Substitutions in a minibinder against a ToxN/AbiQ family toxin

The binder covers a helical face of the target, where exposed hydrophobic side chains lie among polar and charged ones, and extends onto neighbouring loops and strands. The target is a ToxN/AbiQ family toxin from a type III toxin-antitoxin system of Clostridia, and the 91-residue minibinder meets it through helices 1 and 4. All structures and binding outcomes here are computed predictions; none comes from an experiment.

Target sequence: MKFDKVQFVYIDIKYLEYLHEIEPEIYFDKNDPNYKLKPHLGILLNNDGREYVIPLTSGKDKHKDWADVTASWYRIYEVIDITEDPVKSDDVIVEIKNQDILKKIDKDKRKDYRQRVLSVLDLRKMFPVDESVYQKVKFDISSSMSRSDNQRTFLMIKEYNFLTEIADEIEKKATKIYDKQISKNKVLKYHCDYRKLEKAFDEYKGKCLLGTDIT

Starting binder: MSRNDADQDRALLKALMLIANVRGDPDALDEAERIEELDDEDEKLEAILELAEYLEEVLARDDDGDNYDERRFLREWKRRVRERLRRRRRR

Backbone model:
């Protein structure tokens, strides 16, 4: 799998609902007021020319026990000084374990530094798309943006810059996950069934082209 | 060196526009729009750095603002931009 261009996209909510009914590992919650605003990282092209996206999930308390990097995910974070940066009660704060990060901090200051987890890129949950089911995130700025819109856009820019630094590694891990599932013909726990989703995508596209609702 | 440096620089410029918009600084917004239209990558990157330095100074003077997130972001990315400019000049 290879990025054509590293970008964030929003996924069509009817498509997400359709996929969720087939594959519960795909997140969809009609009661989430922000579900339209959940970014996905894309677009990755596989060897068959299929397009994939990888969901971002907001950092939560459960992610405190996760490693920063595994074969299956990335914790997206920023390094903060807790004596300068305000820490809110719903922030996900973890110790810095990476020695390459720690060595850039003066030894007498290291006790004051933490990682604030912003989000998690979960490679296991990748799913097929095409341009009919996503919209590119453009980071447009206007004087009419609310404070909440500004904060959300700023957060996405931080996440985008983090993910672009590691884009080559994301490609390698996404490829390994996909190819292993296909070659072993086995769907591991917490993974999407990629072949099942490819068939579901093709069916969704076929019925939409004929004007048939396939929900 | 990231393969996506130009895309990161455009995202940084959008962050500068956000900060200027929140501060109500129309001159900084106009400068960010001028920078966006520059053709030369090195000139654009230098102008981004100058605008980031200005906005960091503005944020540092705002004692009433909860702006630590913006200031940390600017400090970190200014360092990265300076590093890339030094590398390009050594060619």
């Amino acid at each position: 799998m290879k990025f054509d261009k590293v970008q964030f996209v929003y996924i069509d909510i009817k498509y997400l609902e359709y996929l969720h009914e087939i594959e519960p590992e795909i997140y969809f919650d009609k009661n989430d007021p922000n579900y339209k605003l959940k970014p996905h990282l894309g677009i990755l092209l596989n060897n068959d020319g299929r397009e994939y996206v990888i969901p971002l999930t907001s950092g939560k308390d459960k992610h405190k026990d996760w490693a920063d990097v595994t074969a299956s995910w990335y914790r997206i974070y920023e390094v903060i000084d807790i004596t300068e940066d305000p820490v809110k009660s719903d922030d996900v704060i973890v110790e810095i374990k990476n020695q390459d990060i720690l060595k850039k901090i003066d030894k007498d200051k290291r006790k004051d530094y933490r990682q604030r987890v912003l989000s998690v890129l979960d490679l296991r949950k990748m799913f097929p798309v095409d341009e009919s089911v996503y919209q590119k995130v453009k980071f447009d700025i206007s004087s009419s943006m609310s404070r909440s819109d500004n904060q959300r856009t700023f957060l996405m820019i931080k996440e985008y810059n983090f993910l672009t630094e590691i884009a080559d590694e994301i490609e390698k891990k996404a490829t390994k996950i996909y190819d292993k599932q296909i070659s072993k013909n086995k769907v591991l726990k917490y993974h999407c069934d990629y072949r099942k989703l490819e068939k579901a995508f093709d069916e969704y596209k076929g019925k939409c082209l004929l004007g048939t609702d396939i929900t | 060196m990231s393969r996506n440096d130009a895309d990161q620089d455009r995202a940084l410029l959008k962050a500068l526009m956000l900060i200027a918009n929140v501060r109500g600084d129309p001159d900084a917004l106009d400068e960010a729009e001028r920078i966006e239209e520059l053709d030369d990558e090195d000139e654009k990157l230098e102008a981004i750095l100058e605008l980031a330095e200005y906005l960091e100074e503005v944020l540092a003077r705002d004692d009433d603002g909860d702006n630590y997130d913006e200031r940390r972001f600017l400090r970190e990315w200014k360092r990265r931009v300076r590093e890339r400019l030094r590398r390009r000049r050594r060619r």

Each round makes substitutions in the parent, the best binder so far. Residues belong to the binder unless identified as the target's.

Round 1. With R10Y and V22Q in helix 1, the design is predicted to bind better and becomes the parent. R10 sits near the like-charged target K5, whereas Y10 rests against target F139, plausibly trading repulsion for aromatic packing. Q22 only grazes target N150, which valine packs against. The contacts point to Y10, though the substitutions are not tested separately.

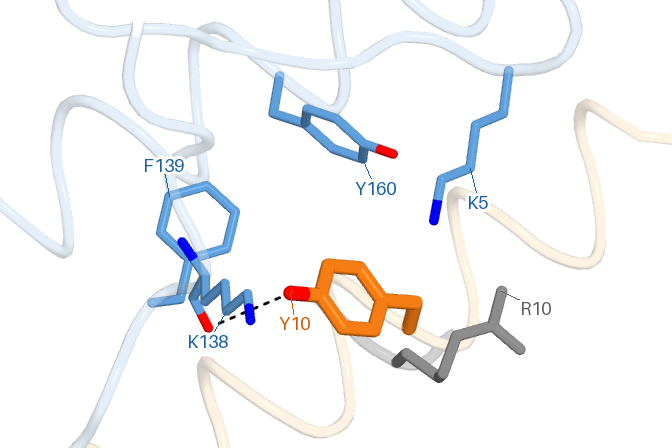
R10Y near target K5, F139 and Y160, with the old side chain gray, the new one orange and target residues blue. Throughout, dashed lines are the polar contacts of just the one model drawn; the text goes by what most predictions agree on, which may be fewer bonds.

Round 2. Q8H in helix 1 and E70Y in helix 4 improve predicted binding, and both are carried forward. Q8 hydrogen-bonds to target T164; H8 lies against that residue and bonds to target N161 and E165. Y70 keeps the contact with target F154 and adds a hydrogen bond to target Q151. Q22 and D66 also gain hydrogen bonds, so a broader polar network may explain the gain.

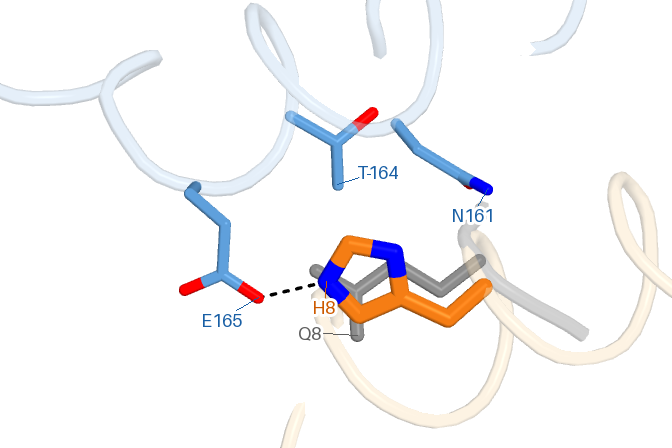
Q8H with target N161, T164 and E165.

Round 3. N4A in helix 1 and R61K in helix 3 leave predicted binding about the same, and the parent stays. Alanine gives up most of N4's contact with target T164, apparently at little cost. Neither side chain at position 61 steadily touches the target.

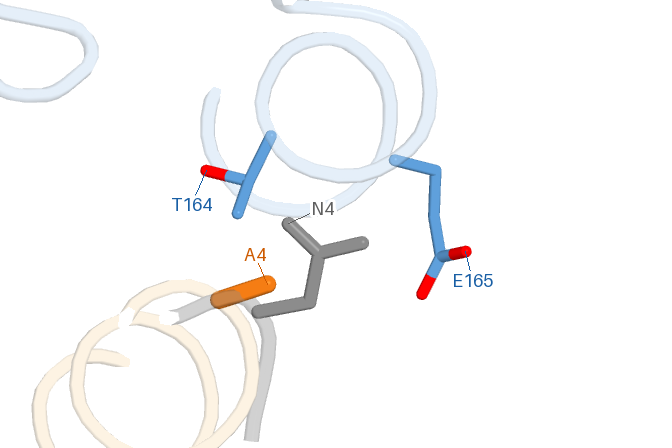
N4A beside target T164 and E165.

Round 4. The variant carrying N21Y in helix 1 and W77M in helix 4 is predicted to bind worse. Y21 spreads along the target loop, shifting the backbone hydrogen bond from target S142 to S143, while M77 still meets target N161. H8 loses its contact with target T164 and its bond to target E165, which may outweigh the added packing.

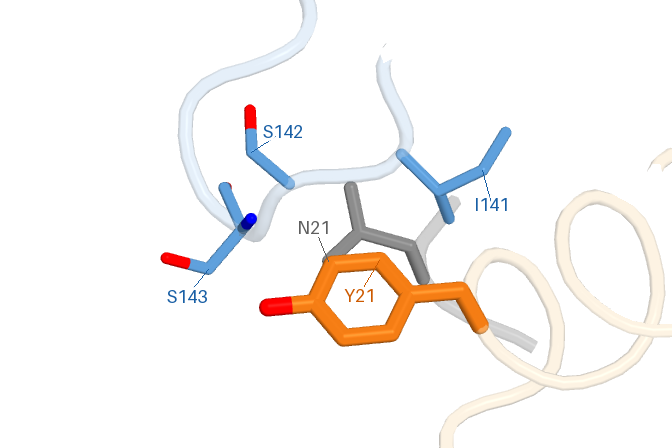
N21Y with target I141, S142 and S143.

Round 5. R3Y and N21T, both in helix 1, weaken predicted binding. Y3 hydrogen-bonds to target D168 but lacks arginine's salt bridge there and its bond to the target F3 backbone. T21 touches target S143, giving up the hold on target I141 and the S142 backbone. Either loss could be responsible.

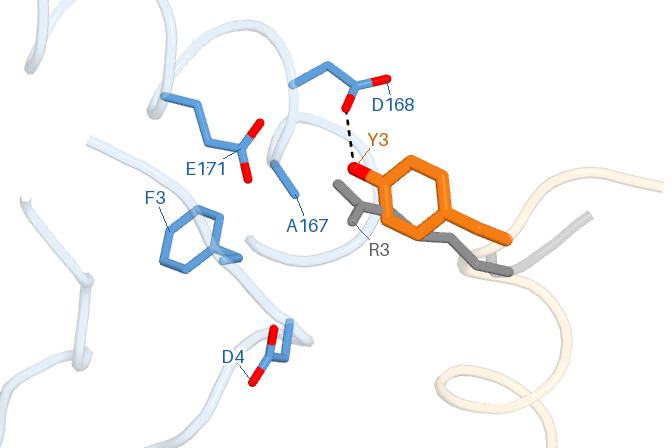
R3Y near target F3, D168 and E171.

Round 6. K14M and L18H in helix 1 give a design predicted to bind far worse. M14 retains lysine's contact with target F139. H18 stays among target N150, T153 and F154 but exchanges target I141 for I157, and N4, D7 and H8 lose packing. A polar ring probably suits this largely hydrophobic patch less well than leucine.

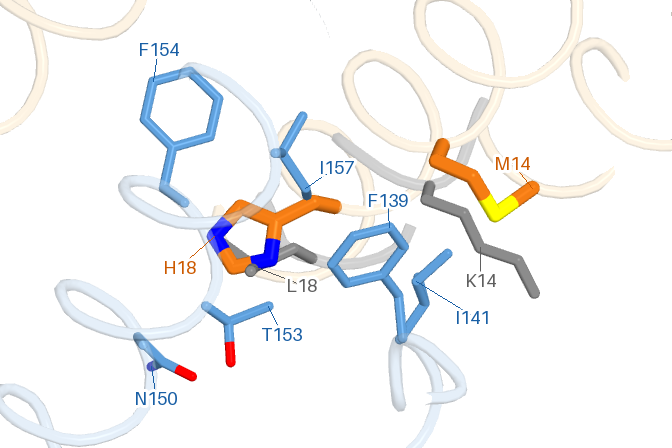
L18H and K14M among target F139, I141, T153, F154 and I157.

Round 7. With K14R and A15R in helix 1, predicted binding is far worse. The variant cannot be placed reliably on the target, so its contacts are unknown. In the parent, K14 lies against target F139 and A15 against target I157, where there may be too little room for arginine.

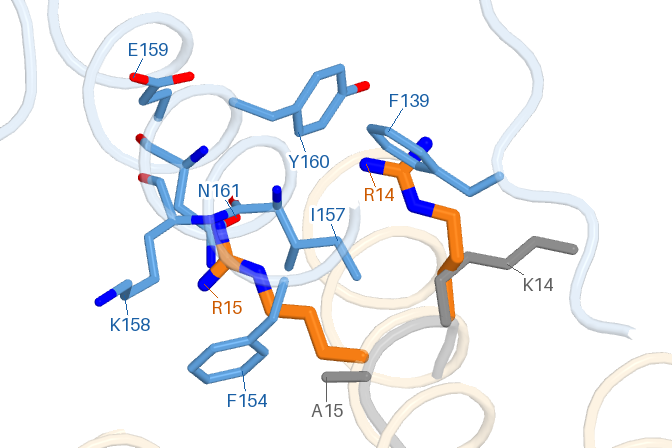
K14R and A15R laid onto the parent's pose, near target F139, F154 and I157.

Round 8. Pairing K14W with L18Q sharply reduces predicted binding. W14 still reaches target F139, but Y10 no longer does. Q18 hydrogen-bonds to target N150 while losing leucine's packing with target I141 and F154. As in round 6, polarity at position 18 is a likely cause, although position 14 changes both times.

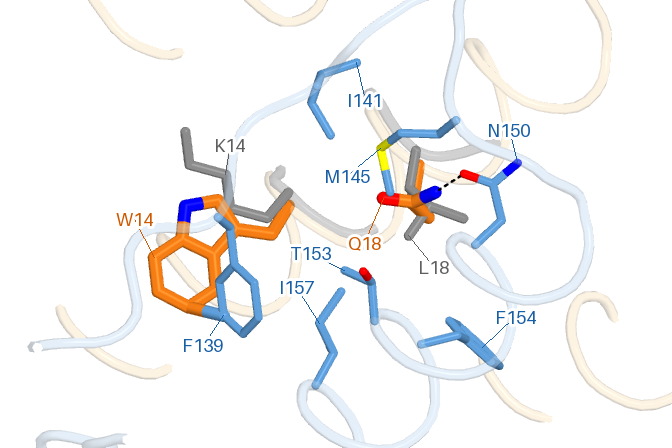
L18Q and K14W with target F139, I141, N150 and F154.

Round 9. D7M and N21Y in helix 1 are together predicted to bind far worse. M7 keeps the contacts with target Y160 and T164 and adds target V6. Y21 touches target I141 but loses the bond to the target S142 backbone. Every replacement of N21 loses that bond, suggesting that it matters, though none is tested alone.

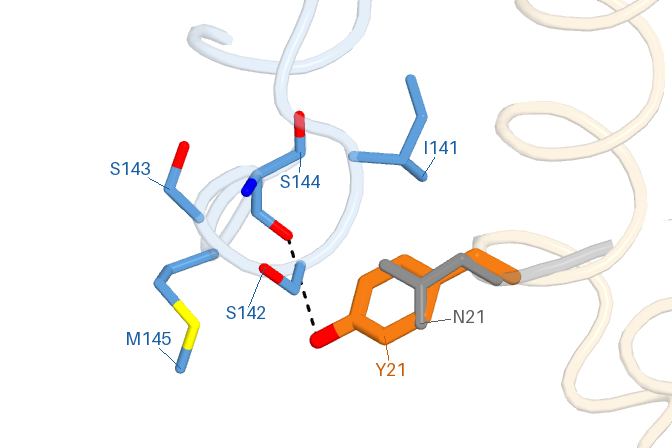
N21Y beside target residues I141 to M145.

Round 10. R3Q in helix 1 and R72Y in helix 4 bring a large drop in predicted binding. Q3 has no lasting contact in place of arginine's links to target F3 and D168. Y72 merely brushes target Y113, forfeiting salt bridges to target E78 and D85. Neutral side chains appear to serve these acidic sites poorly.

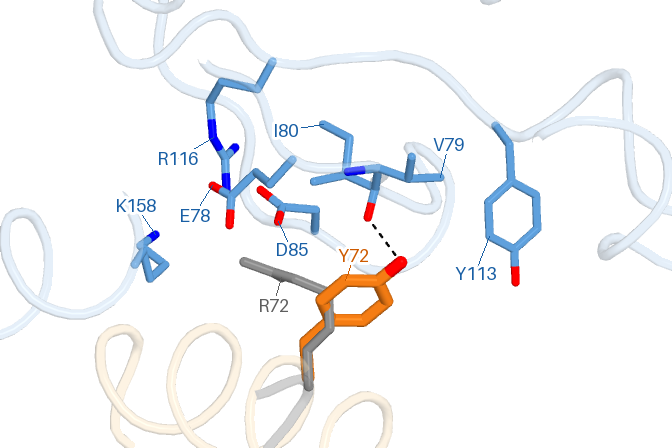
R72Y with target E78, I80, D85 and Y113.

Round 11. Combining H8W and A15I in helix 1 with R72Y makes predicted binding far worse. No dependable model of the complex emerges. Larger side chains could crowd H8's site at target N161 and A15's at target I157, while tyrosine removes R72's charge, but these effects cannot be separated.

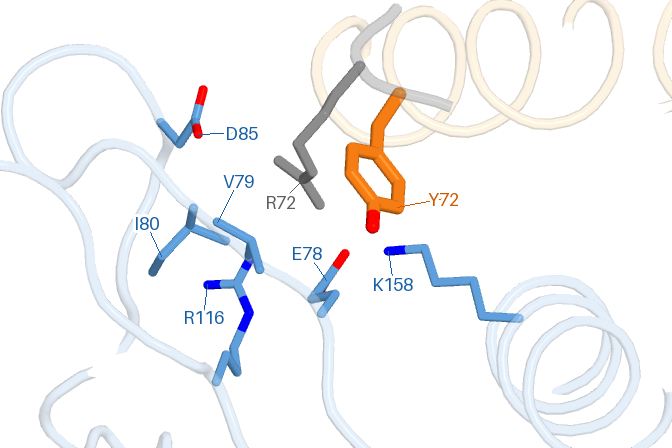
R72Y near target E78, D85 and R116.

Round 12. Y68F and F73N in helix 4 make little difference to predicted binding and are not kept. F68 extends its contact from target P86 to E84 and D85. N73 keeps target F154 and K158 but loses I157. New contacts from A15 and W77 to target F154 may compensate for the missing ring.

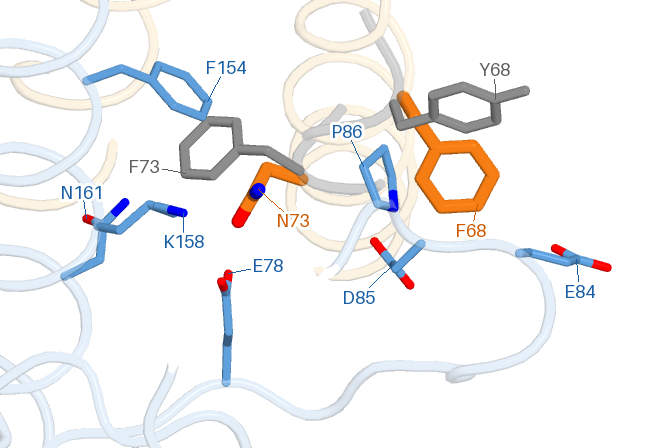
F73N and Y68F with target E84, P86, F154 and K158.

Round 13. The design with R3L in helix 1 and D69M in helix 4 is predicted to bind worse. L3 only skims target D4, losing the links to target F3 and D168. M69 still lies against target F154 but cannot form aspartate's salt bridge with target K158. Lost charge pairing is a plausible cause at both sites.

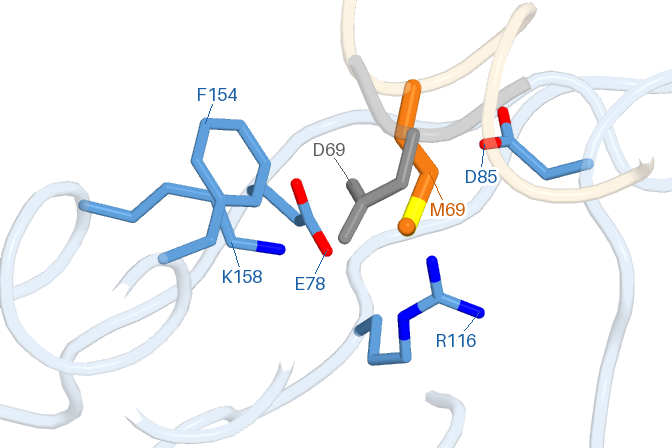
D69M among target E78, R116, F154 and K158.

Round 14. N4A in helix 1 with Y68R in helix 4 is predicted to bind about as well as the parent, which stays. A4 again scarcely reaches target T164. R68 replaces packing against target P86 with a hydrogen bond to the target E84 backbone, suggesting that this loop accepts varied partners.

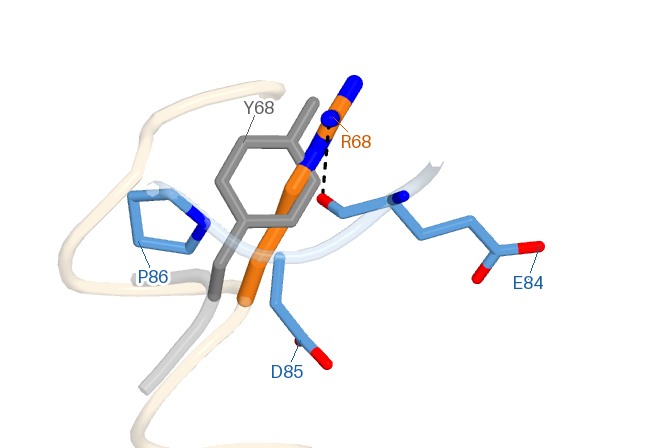
Y68R beside target E84, D85 and P86.

Round 15. Y10F and A11V in helix 1, together with D69E in helix 4, lower predicted binding. F10 keeps target F139 and Y160, and V11 keeps target Y160. E69 pairs with target R116 as well as K158 but leaves target F154. N4 and H8 also lose contacts, perhaps because the bulkier valine shifts helix 1.

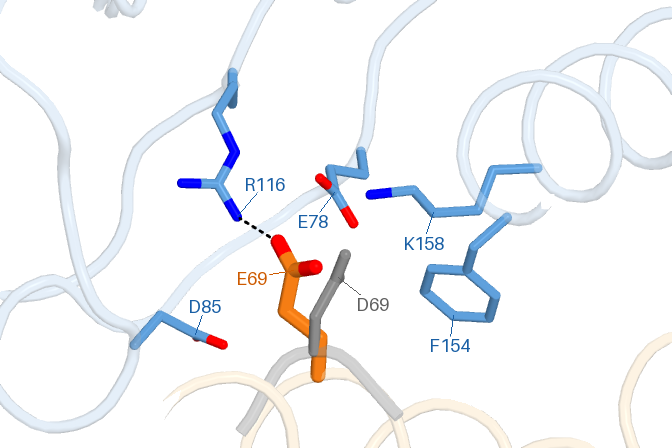
D69E with target E78, R116, F154 and K158.

Round 16. With Y10W in helix 1 and Y70E and W77L in helix 4, the design is predicted to bind worse. W10 preserves the contacts with target F139 and Y160. E70 loses the hydrogen bond to target Q151, and L77 falls short of target N161, so the cost may lie mainly in helix 4.

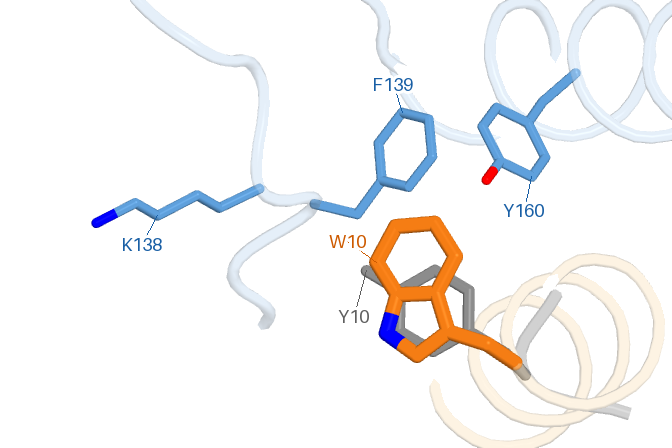
Y10W near target K138, F139 and Y160.

Round 17. D7G in helix 1, with Y68K and F73Y in helix 4, improves predicted binding, and all are kept. G7 largely withdraws from target Y160 and T164, while K68 rests on target P86 as tyrosine does. Y73 keeps the ring's contacts with target F154, I157 and K158 and adds packing and a hydrogen bond to target N161. The added hydroxyl is a plausible source of the gain, though its effect is not isolated.

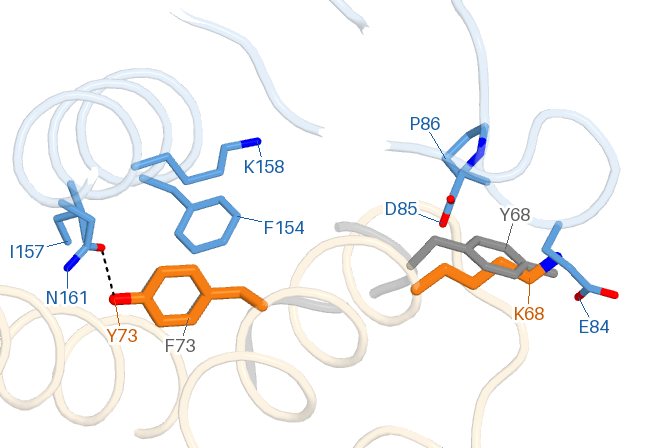
F73Y and Y68K with target P86, F154, I157 and N161.

The round 17 design is the best overall, carrying D7G, Q8H, R10Y, V22Q, Y68K, E70Y and F73Y. It is predicted to bind far better than the starting binder, and its interface is modelled with confidence.

Final binder: MSRNDAGHDYALLKALMLIANQRGDPDALDEAERIEELDDEDEKLEAILELAEYLEEVLARDDDGDNKDYRRYLREWKRRVRERLRRRRRR

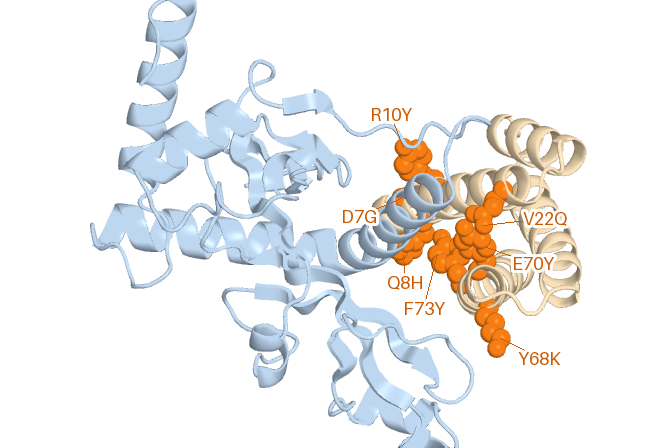
The final complex, with the target pale blue, the binder pale orange and side chains that differ from the start as orange spheres.

The predictions favor a hydrophobic centre bordered by hydrogen bonds and salt bridges, with each position's role inferred from combined substitutions. On helix 1, that means leucine at 18 against target I141 and F154, small residues at 11 and 15, and tyrosine at 10 beside target F139 and Y160. Histidine at 8 and asparagine at 21 supply hydrogen bonds on either side. On helix 4, tyrosines at 70 and 73 cover target F154 while bonding to target Q151 and N161, and W77 adds packing on target N161.

Around that centre, the predictions favor arginine at 3 for target D168 and E171, arginine at 72 for target E78 and D85, and aspartate at 69 for target K158. Positions 4 and 68 appear tolerant, and position 7 can do without a side chain. The changes to avoid, on these predictions, are polar residues at 18, bulk at 15, replacement of N21 and removal of the charges at 3, 69 and 72.